User: What chemical problem does this site pose? The target is an AraC family transcription regulator from Enterobacterales, possibly just one domain of it.

Target sequence: MSALTVAVIATAGFSPFHFSVPCIIFGQSMPQPDLFCVEICAEKSGVVLSDIGLSINVEHDLKLLETADIVIVPYWNHPEERPSQALLDALIGAWQRGAEVVGLCLGAYVLAYSGLLDQHRAATHWEFEQDFIERFPAVRLDSNSLYTSDERLINLSFV

The starting design is an 83-residue minibinder: SLLNVIRLLIQGVMMMQALVRIAFGRLLERALREAKKSGDWKEERRKRKEIKRNKAEYLEVLNEMMAVLREAEAEEEERERRQ

Predicted structure:
């Protein structure tokens, strides 16, 4: 059995808190080292700045999403801004290929901007639920769930 | 404030537990598909039970963490009320 590839997406202004957890969980926290392979990607390889002054050097670009088994969008710092079409197209392609696509907290906004969440159940950060409903009326936002999973579209909401 | 630290720790634990359950769920679904292909009825039934247990364990941990957070919020509100 080959390892499942987990792509964790770093966007400009990323939250190190939300970004690091999937890297740790699918990495060294697994009971066996060959179950998952965590790879970090960005829209372009190179330096990506976080929202606290930390920066990381990212080796992979969005081509990783063409083969990843699990794609994680950990955050989205600007809910009112649409992500680049390149990112949205890469997410759509990954989901169409069969990948699981996961939004953490405000990462749900990226999934919603892609159109993938239309007519699907989703969740997002409680403080942003009203804005999310108004911005994405076709999404079935579930304000009573901290976790939603609908046709390989997974969202985690936190209080 | 102390409440903000507690909230971050709880969010981190909740994220870790949810992602662990996503990871195991994906591995169990793959194993279920392989058991179906091979016609191994006992293994298929075993994997279905494991998938159910994996989901149930996640919900239990989630409820425990929410209770801790609610207790911390109540303590902070009481302390603020006394000042």
């Amino acid at each position: 059995m080959s390892a499942l590839t987990v792509a964790v997406i770093a966007t400009a202004g990323f939250s190190p808190f939300h970004f690091s957890v999937p890297c740790i969980i699918f990495g060294q926290s697994m009971p066996q080292p060959d179950l998952f392979c965590v790879e970090i990607c960005a829209e372009k390889s190179g330096v990506v700045l976080s929202d606290i002054g930390l920066s990381i050097n990212v080796e992979h670009d969005l081509k990783l999403l063409e083969t990843a088994d699990i794609v994680i969008v950990p955050y989205w710092n600007h809910p009112e801004e649409r992500p680049s079409q390149a990112l949205l197209d890469a997410l759509i392609g990954a989901w169409q290929r069969g990948a699981e696509v996961v939004g953490l907290c405000l990462g749900a906004y990226v999934l919603a901007y892609s159109g993938l969440l239309d007519q699907h159940r989703a969740a997002t950060h409680w403080e942003f639920e009203q804005d999310f409903i108004e911005r994405f009326p076709a999404v079935r936002l579930d304000s009573n769930s901290l976790y939603t999973s609908d046709e390989r579209l997974i969202n985690l909401s936190f209080v | 404030s102390l409440l903000n630290v507690i909230r971050l720790l709880i969010q981190g634990v909740m994220m870790m537990q949810a992602l662990v359950r996503i990871a195991f769920g994906r591995l169990l679904e793959r194993a279920l598909r392989e058991a179906k292909k091979s016609g191994d009825w006992k293994e298929e039934r075993r994997k279905r039970k494991e998938i159910k247990r994996n989901k149930a364990e996640y919900l239990e941990v989630l409820n425990e963490m929410m209770a801790v957070l609610r207790e911390a919020e109540a303590e902070e509100e009481e302390r603020e009320r006394r000042q």

Model: The site spreads mostly nonpolar side chains across helices, strands and loops, with a few polar and acidic groups among them. A binder has to fit that uneven surface without stranding polar atoms away from water. Every structure and binding outcome here is computed, and none is measured. The starting design, our first lead, has no reliably predicted placement on the target.

User: How is predicted binding affected by Leu8→Trp with Leu27→Ala in the binder's first helix?

Model: Negatively. One replacement adds a bulky ring and the other trims a side chain to a methyl group. Neither the mutant nor the starting design settles into a dependable pose, so contacts can't explain the drop. The lead is unchanged.

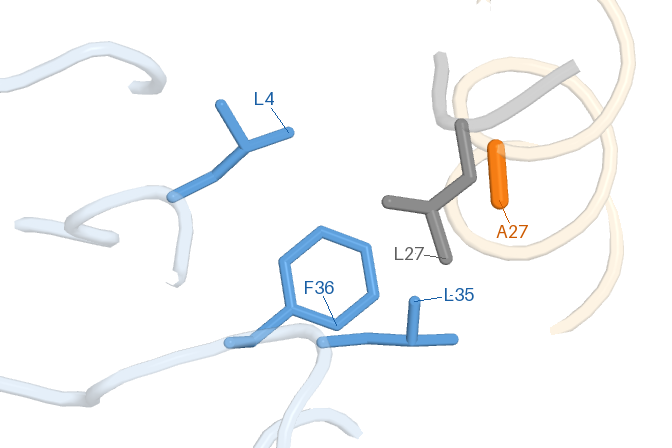
Binder Leu27→Ala near target Leu4, Leu35 and Phe36, with the old side chain gray, the new one orange and target residues blue. In every panel, a dashed line is a polar contact in that particular model; the description keeps to bonds found in a majority of the models.

User: I'm deciding whether to order Gln11→Ser with Asn63→Asp. Is it expected to bind better or worse than the current lead?

Model: Better, and a credible pose appears. Ser11, in the first helix, rests against target Phe158, while Asp63, in the second, makes no lasting contact. A smaller residue at 11 may let the helix approach more closely, but the two replacements can't be judged separately. Both are carried forward.

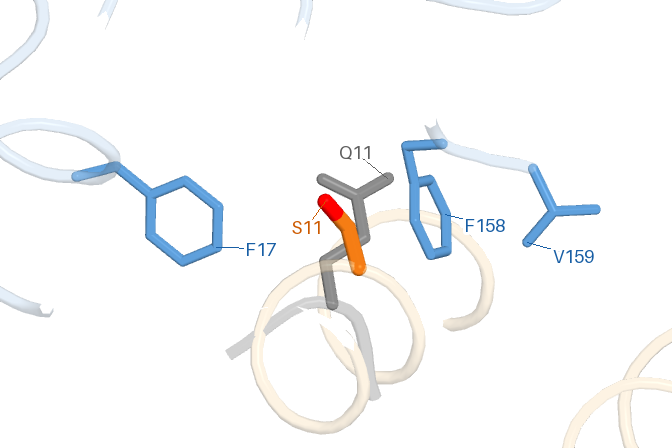
Binder Gln11→Ser with target Phe17, Phe158 and Val159.

User: Would Leu27→Met help or hurt the predicted interaction?

Model: Hurt. In the current lead, Leu27 lies against target Leu35 and Phe36, and with methionine the pose becomes uncertain. Both side chains are nonpolar, so the patch may prefer leucine's branched shape to a longer, more flexible chain. Leu27 stays.

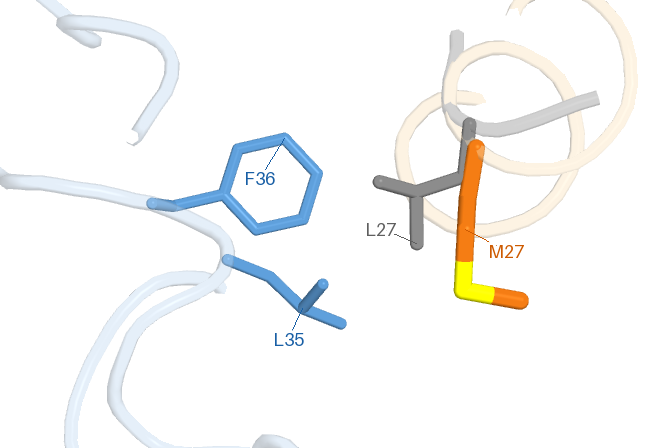
Binder Leu27→Met with target Leu35 and Phe36.

User: What does Leu8→Glu do to predicted binding?

Model: It weakens it. Binder Leu8 leans on target Phe17, and the glutamate mutant has no well-defined placement. A carboxylate is costly to pull out of water, and an aromatic face probably offers little in return. Leu8 stays.

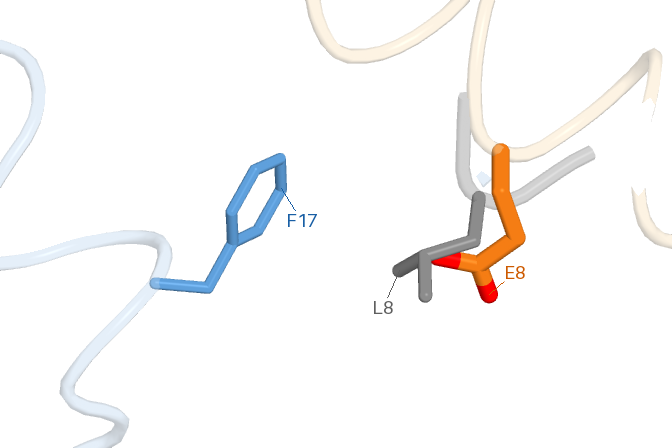
Binder Leu8→Glu with target Phe17.

User: Should I expect Tyr58→Phe to bind better or worse than the current lead?

Model: Better; predicted binding improves. This second-helix ring touches target Tyr147 with or without its hydroxyl. The new contacts arise elsewhere: binder Arg7 reaches target Val159, and binder Met14 and Met66 reach target Leu146. Losing the hydroxyl may let the helices settle a little differently. This mutant becomes the current lead.

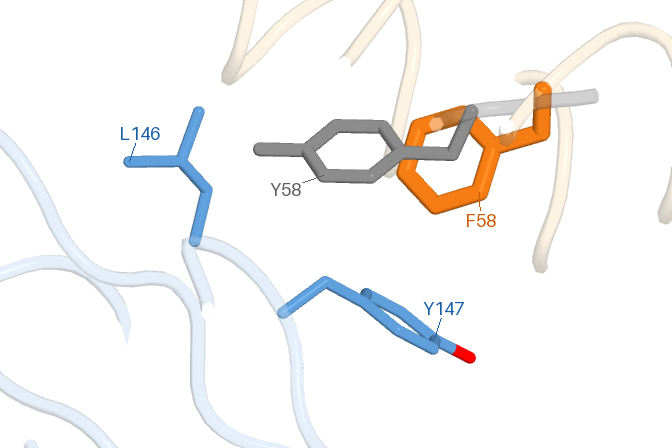
Binder Tyr58→Phe with target Leu146 and Tyr147.

User: Would Leu27→Gln with Phe58→Leu help or hurt?

Model: Hurt, and the predicted loss is large. Leu27 had covered target Leu35 and Phe36, and Phe58 had met target Tyr147, but the mutant has no trustworthy pose. A polar amide on a greasy patch and the loss of an aromatic ring are both plausible causes. Neither replacement is kept.

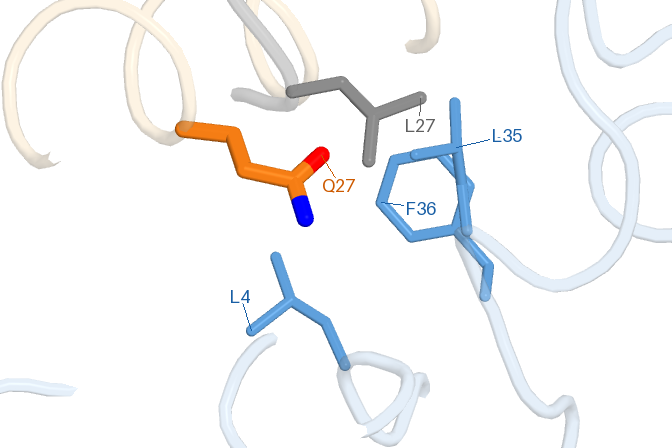
Binder Leu27→Gln with target Leu4, Leu35 and Phe36.

User: How does predicted binding respond to Ala23→Met with Glu34→His?

Model: Very negatively. In the current lead, Ala23 nestles among target Phe26, Met30 and Phe36, while Glu34 touches target Met1. The mutant can't be placed with confidence. Methionine may be too big for the space alanine fills, though the histidine could also contribute. The lead stands.

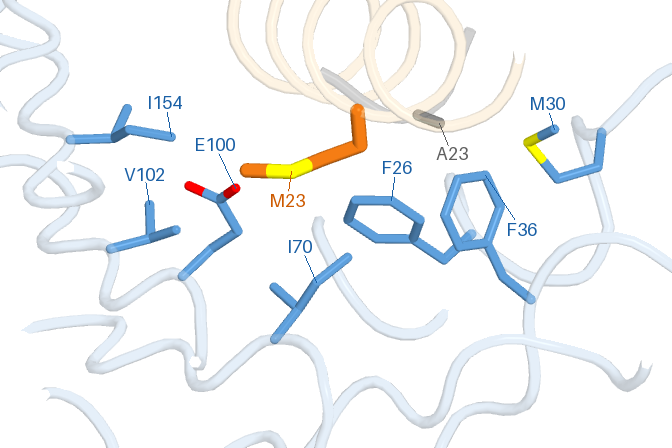
Binder Ala23→Met with target Phe26, Met30, Phe36, Ile70, Glu100, Val102 and Ile154.

User: If I order Leu19→Phe with Ile22→Val, is it predicted to bind better or worse?

Model: Worse. Phe19 keeps leucine's contacts with target Val21, Pro22, Ile25 and Phe26, and adds Ile72, Leu104 and Leu156. The shorter Val22 holds target Ile154 but loses Val102. Elsewhere, binder Phe24 gains target Leu35 and Phe36, while binder Met15 leaves target Leu104 and binder Arg7 leaves target Trp126 and Val159. The ring may crowd its neighbors, or valine may leave a gap. Neither is carried forward.

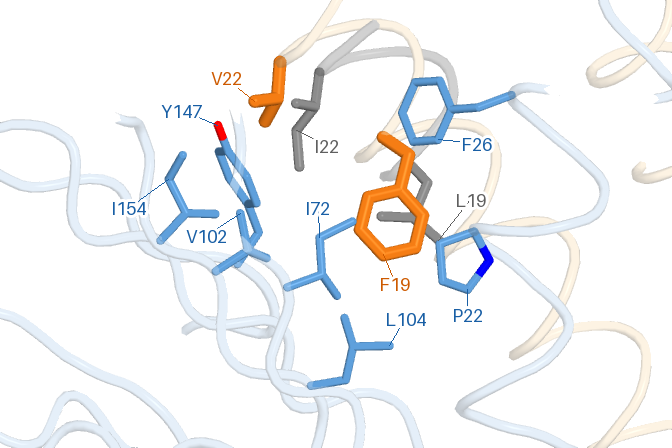
Binder Leu19→Phe and Ile22→Val with target Pro22, Phe26, Ile72, Val102, Leu104, Tyr147 and Ile154.

User: Would Glu44→Tyr with Phe58→Tyr help or hurt the modelled interaction?

Model: Help, by a lot. The pose shifts, and residue 58 leaves target Tyr147 for Met30, Pro31, Gln32 and Phe36, forming a hydrogen bond to the Gln32 backbone. Tyrosine suits that loop, with a ring for packing and a hydroxyl for bonding. Binder Met16 gains target Ile24, and binder Leu19 trades target Val21 for Ile72 and Leu156.

Yet Tyr58 only restores the original residue, so this mutant differs from the earlier Ser11/Asp63 lead solely at 44. That points to a role for Tyr44, although neither glutamate nor tyrosine there touches the target steadily, and the contacts don't show how it acts. This is now the current lead.

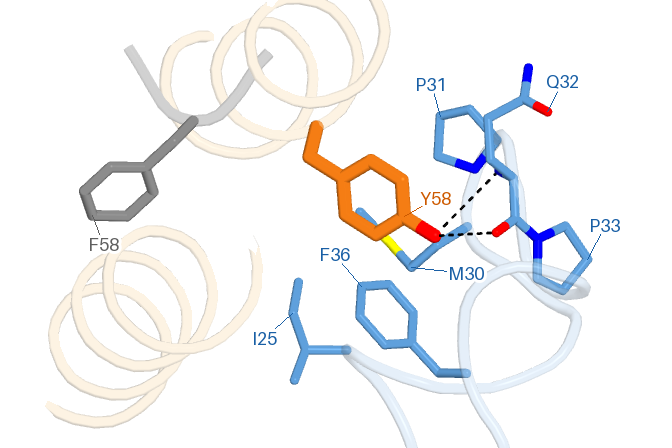
Binder Phe58→Tyr, with the old binder laid onto the new pose, beside target Ile25, Met30, Pro31, Gln32, Pro33 and Phe36.

User: How is predicted binding affected by Ala18→Lys?

Model: It isn't, really. Binder Ala18 touches target Tyr147 and Leu156. Lysine keeps both, reaches Phe158 and forms a hydrogen bond to Tyr147. The cost of confining a long, charged chain may cancel those gains. Ala18 stays.

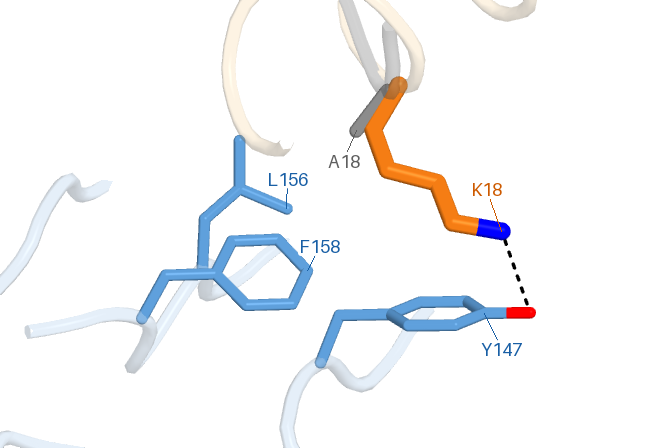
Binder Ala18→Lys with target Tyr147, Leu156 and Phe158.

User: And Ala18→Glu: better or worse than the current lead?

Model: Neither; it is predicted to be about the same. Glutamate also adds target Phe158 to alanine's contacts. Since either charge is tolerated, the position probably has a route to solvent, letting the carbon chain lie on the target while the tip stays hydrated. The lead is unchanged.

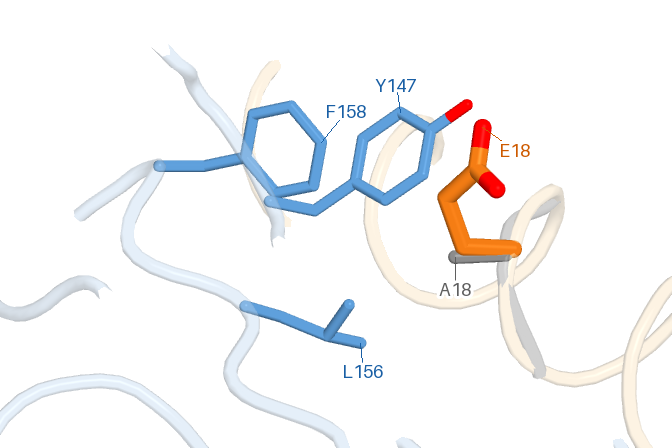
Binder Ala18→Glu with target Tyr147, Leu156 and Phe158.

User: Would Ala18→Phe with Val20→Tyr help or hurt?

Model: Hurt, in the prediction. Phe18 extends to target Phe158. Where Val20 touched only target Ile25, Tyr20 adds Phe26, Phe36 and a hydrogen bond to the Ile25 backbone. However, binder Met15 loses target Leu104, Leu156 and Phe158, picking up Val159 instead. The added bulk may lift the methionine out of its seat, though which ring is responsible is unclear. Neither is kept.

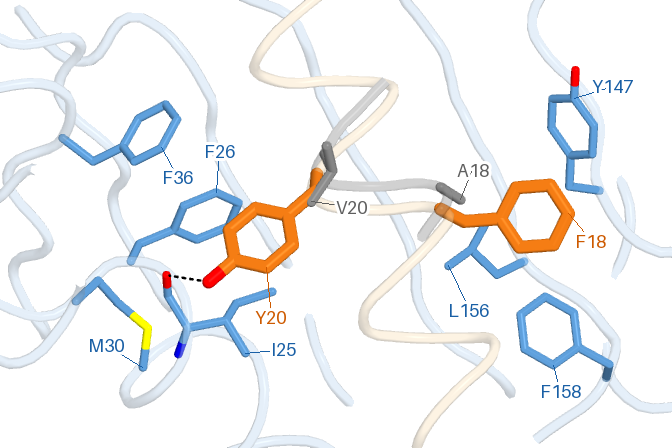
Binder Ala18→Phe and Val20→Tyr with target Ile25, Phe26, Met30, Phe36, Tyr147, Leu156 and Phe158.

User: What effect does Glu71→Ala have on predicted binding?

Model: Hardly any. This second-helix position has no persistent target contact before or after, and both residues are comfortable in a helix. Glu71 stays.

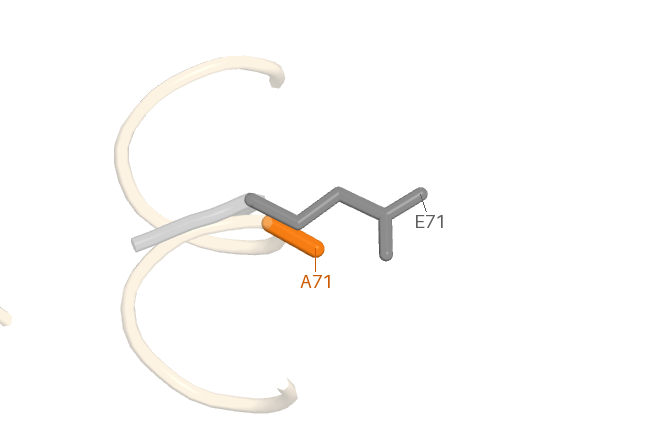
Binder Glu71→Ala, with no target residue close enough to draw.

User: I'm weighing an order for Arg26→Ala. Is it expected to bind better or worse?

Model: Worse; predicted binding drops. Binder Arg26 forms salt bridges with target Asp69 and Glu100, donates a hydrogen bond to the Gly98 backbone and lies along Leu4. Alanine only grazes Leu4, Phe36 and Ile70. Nearby packing also rearranges, with binder Met16 losing target Val21 and Ile24. The arginine likely anchors the helix at this acidic edge, and it stays.

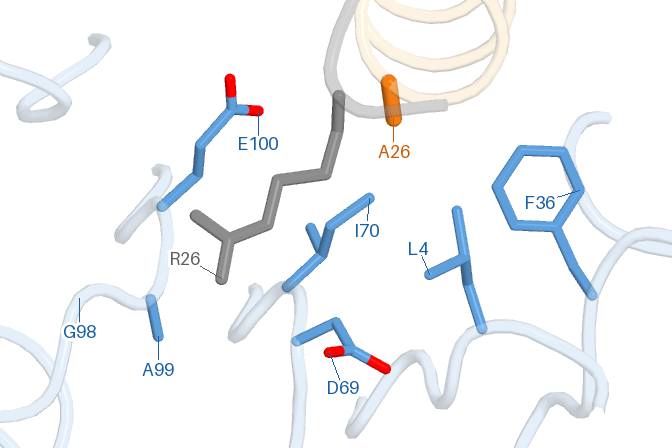
Binder Arg26→Ala with target Leu4, Phe36, Asp69, Ile70, Gly98, Ala99 and Glu100.

User: Would Met14→Tyr with Leu19→Thr help or hurt?

Model: Hurt, with a steep predicted drop. The pose shifts. Tyr14 keeps methionine's contact with target Phe158 and adds Leu156 and Leu146, including a hydrogen bond to the Leu146 backbone. Thr19 retains target Ile25 and Phe26 but gives up Pro22, Ile72 and Leu156. A short, polar residue probably underfills that nonpolar hollow, though the tyrosine may share the blame. The lead stands.

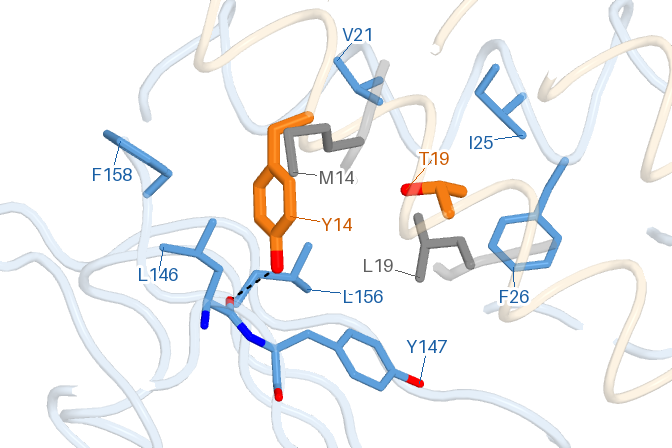
Binder Leu19→Thr and Met14→Tyr with target Val21, Ile25, Phe26, Leu146, Tyr147, Leu156 and Phe158.

User: Which design comes out best overall?

Model: The one carrying Gln11→Ser, Glu44→Tyr and Asn63→Asp, with position 58 back at tyrosine. It has a confidently modelled interface and is predicted to bind far better than the starting design.

Final sequence: SLLNVIRLLISGVMMMQALVRIAFGRLLERALREAKKSGDWKEYRRKRKEIKRNKAEYLEVLDEMMAVLREAEAEEEERERRQ

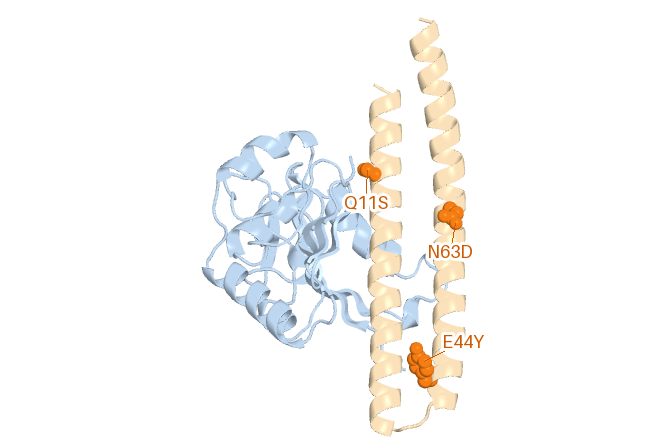
The final complex, with the target pale blue, the binder pale orange and side chains that differ from the start as orange spheres.

User: So what does this target want from a binder?

Model: The predictions favor a helix with a closely fitted nonpolar face. Binder Leu8 meets target Phe17, Met15 and Leu19 fill the region around target Leu156, Ile22 meets target Ile154, and Ala23, Phe24 and Leu27 gather around target Phe36. They favor arginine at binder position 26 for target Asp69 and Glu100 and, in the final pose, tyrosine at 58 against the target loop from Met30 to Gln32. Small Ser11, paired with Asp63, is favored too, as is Tyr44 for reasons the contacts leave open. Binder position 18 accepts either charge, and 71 accepts alanine.

They disfavor glutamate at binder position 8, methionine at 27 and alanine at 26. Paired replacements suggest, less firmly, avoiding polar residues at 19 and 27, a shorter chain at 22, and extra bulk at 19, 20 and 23. A larger side chain that gains contacts can cost its neighbors theirs, so the fit of the whole helix matters most.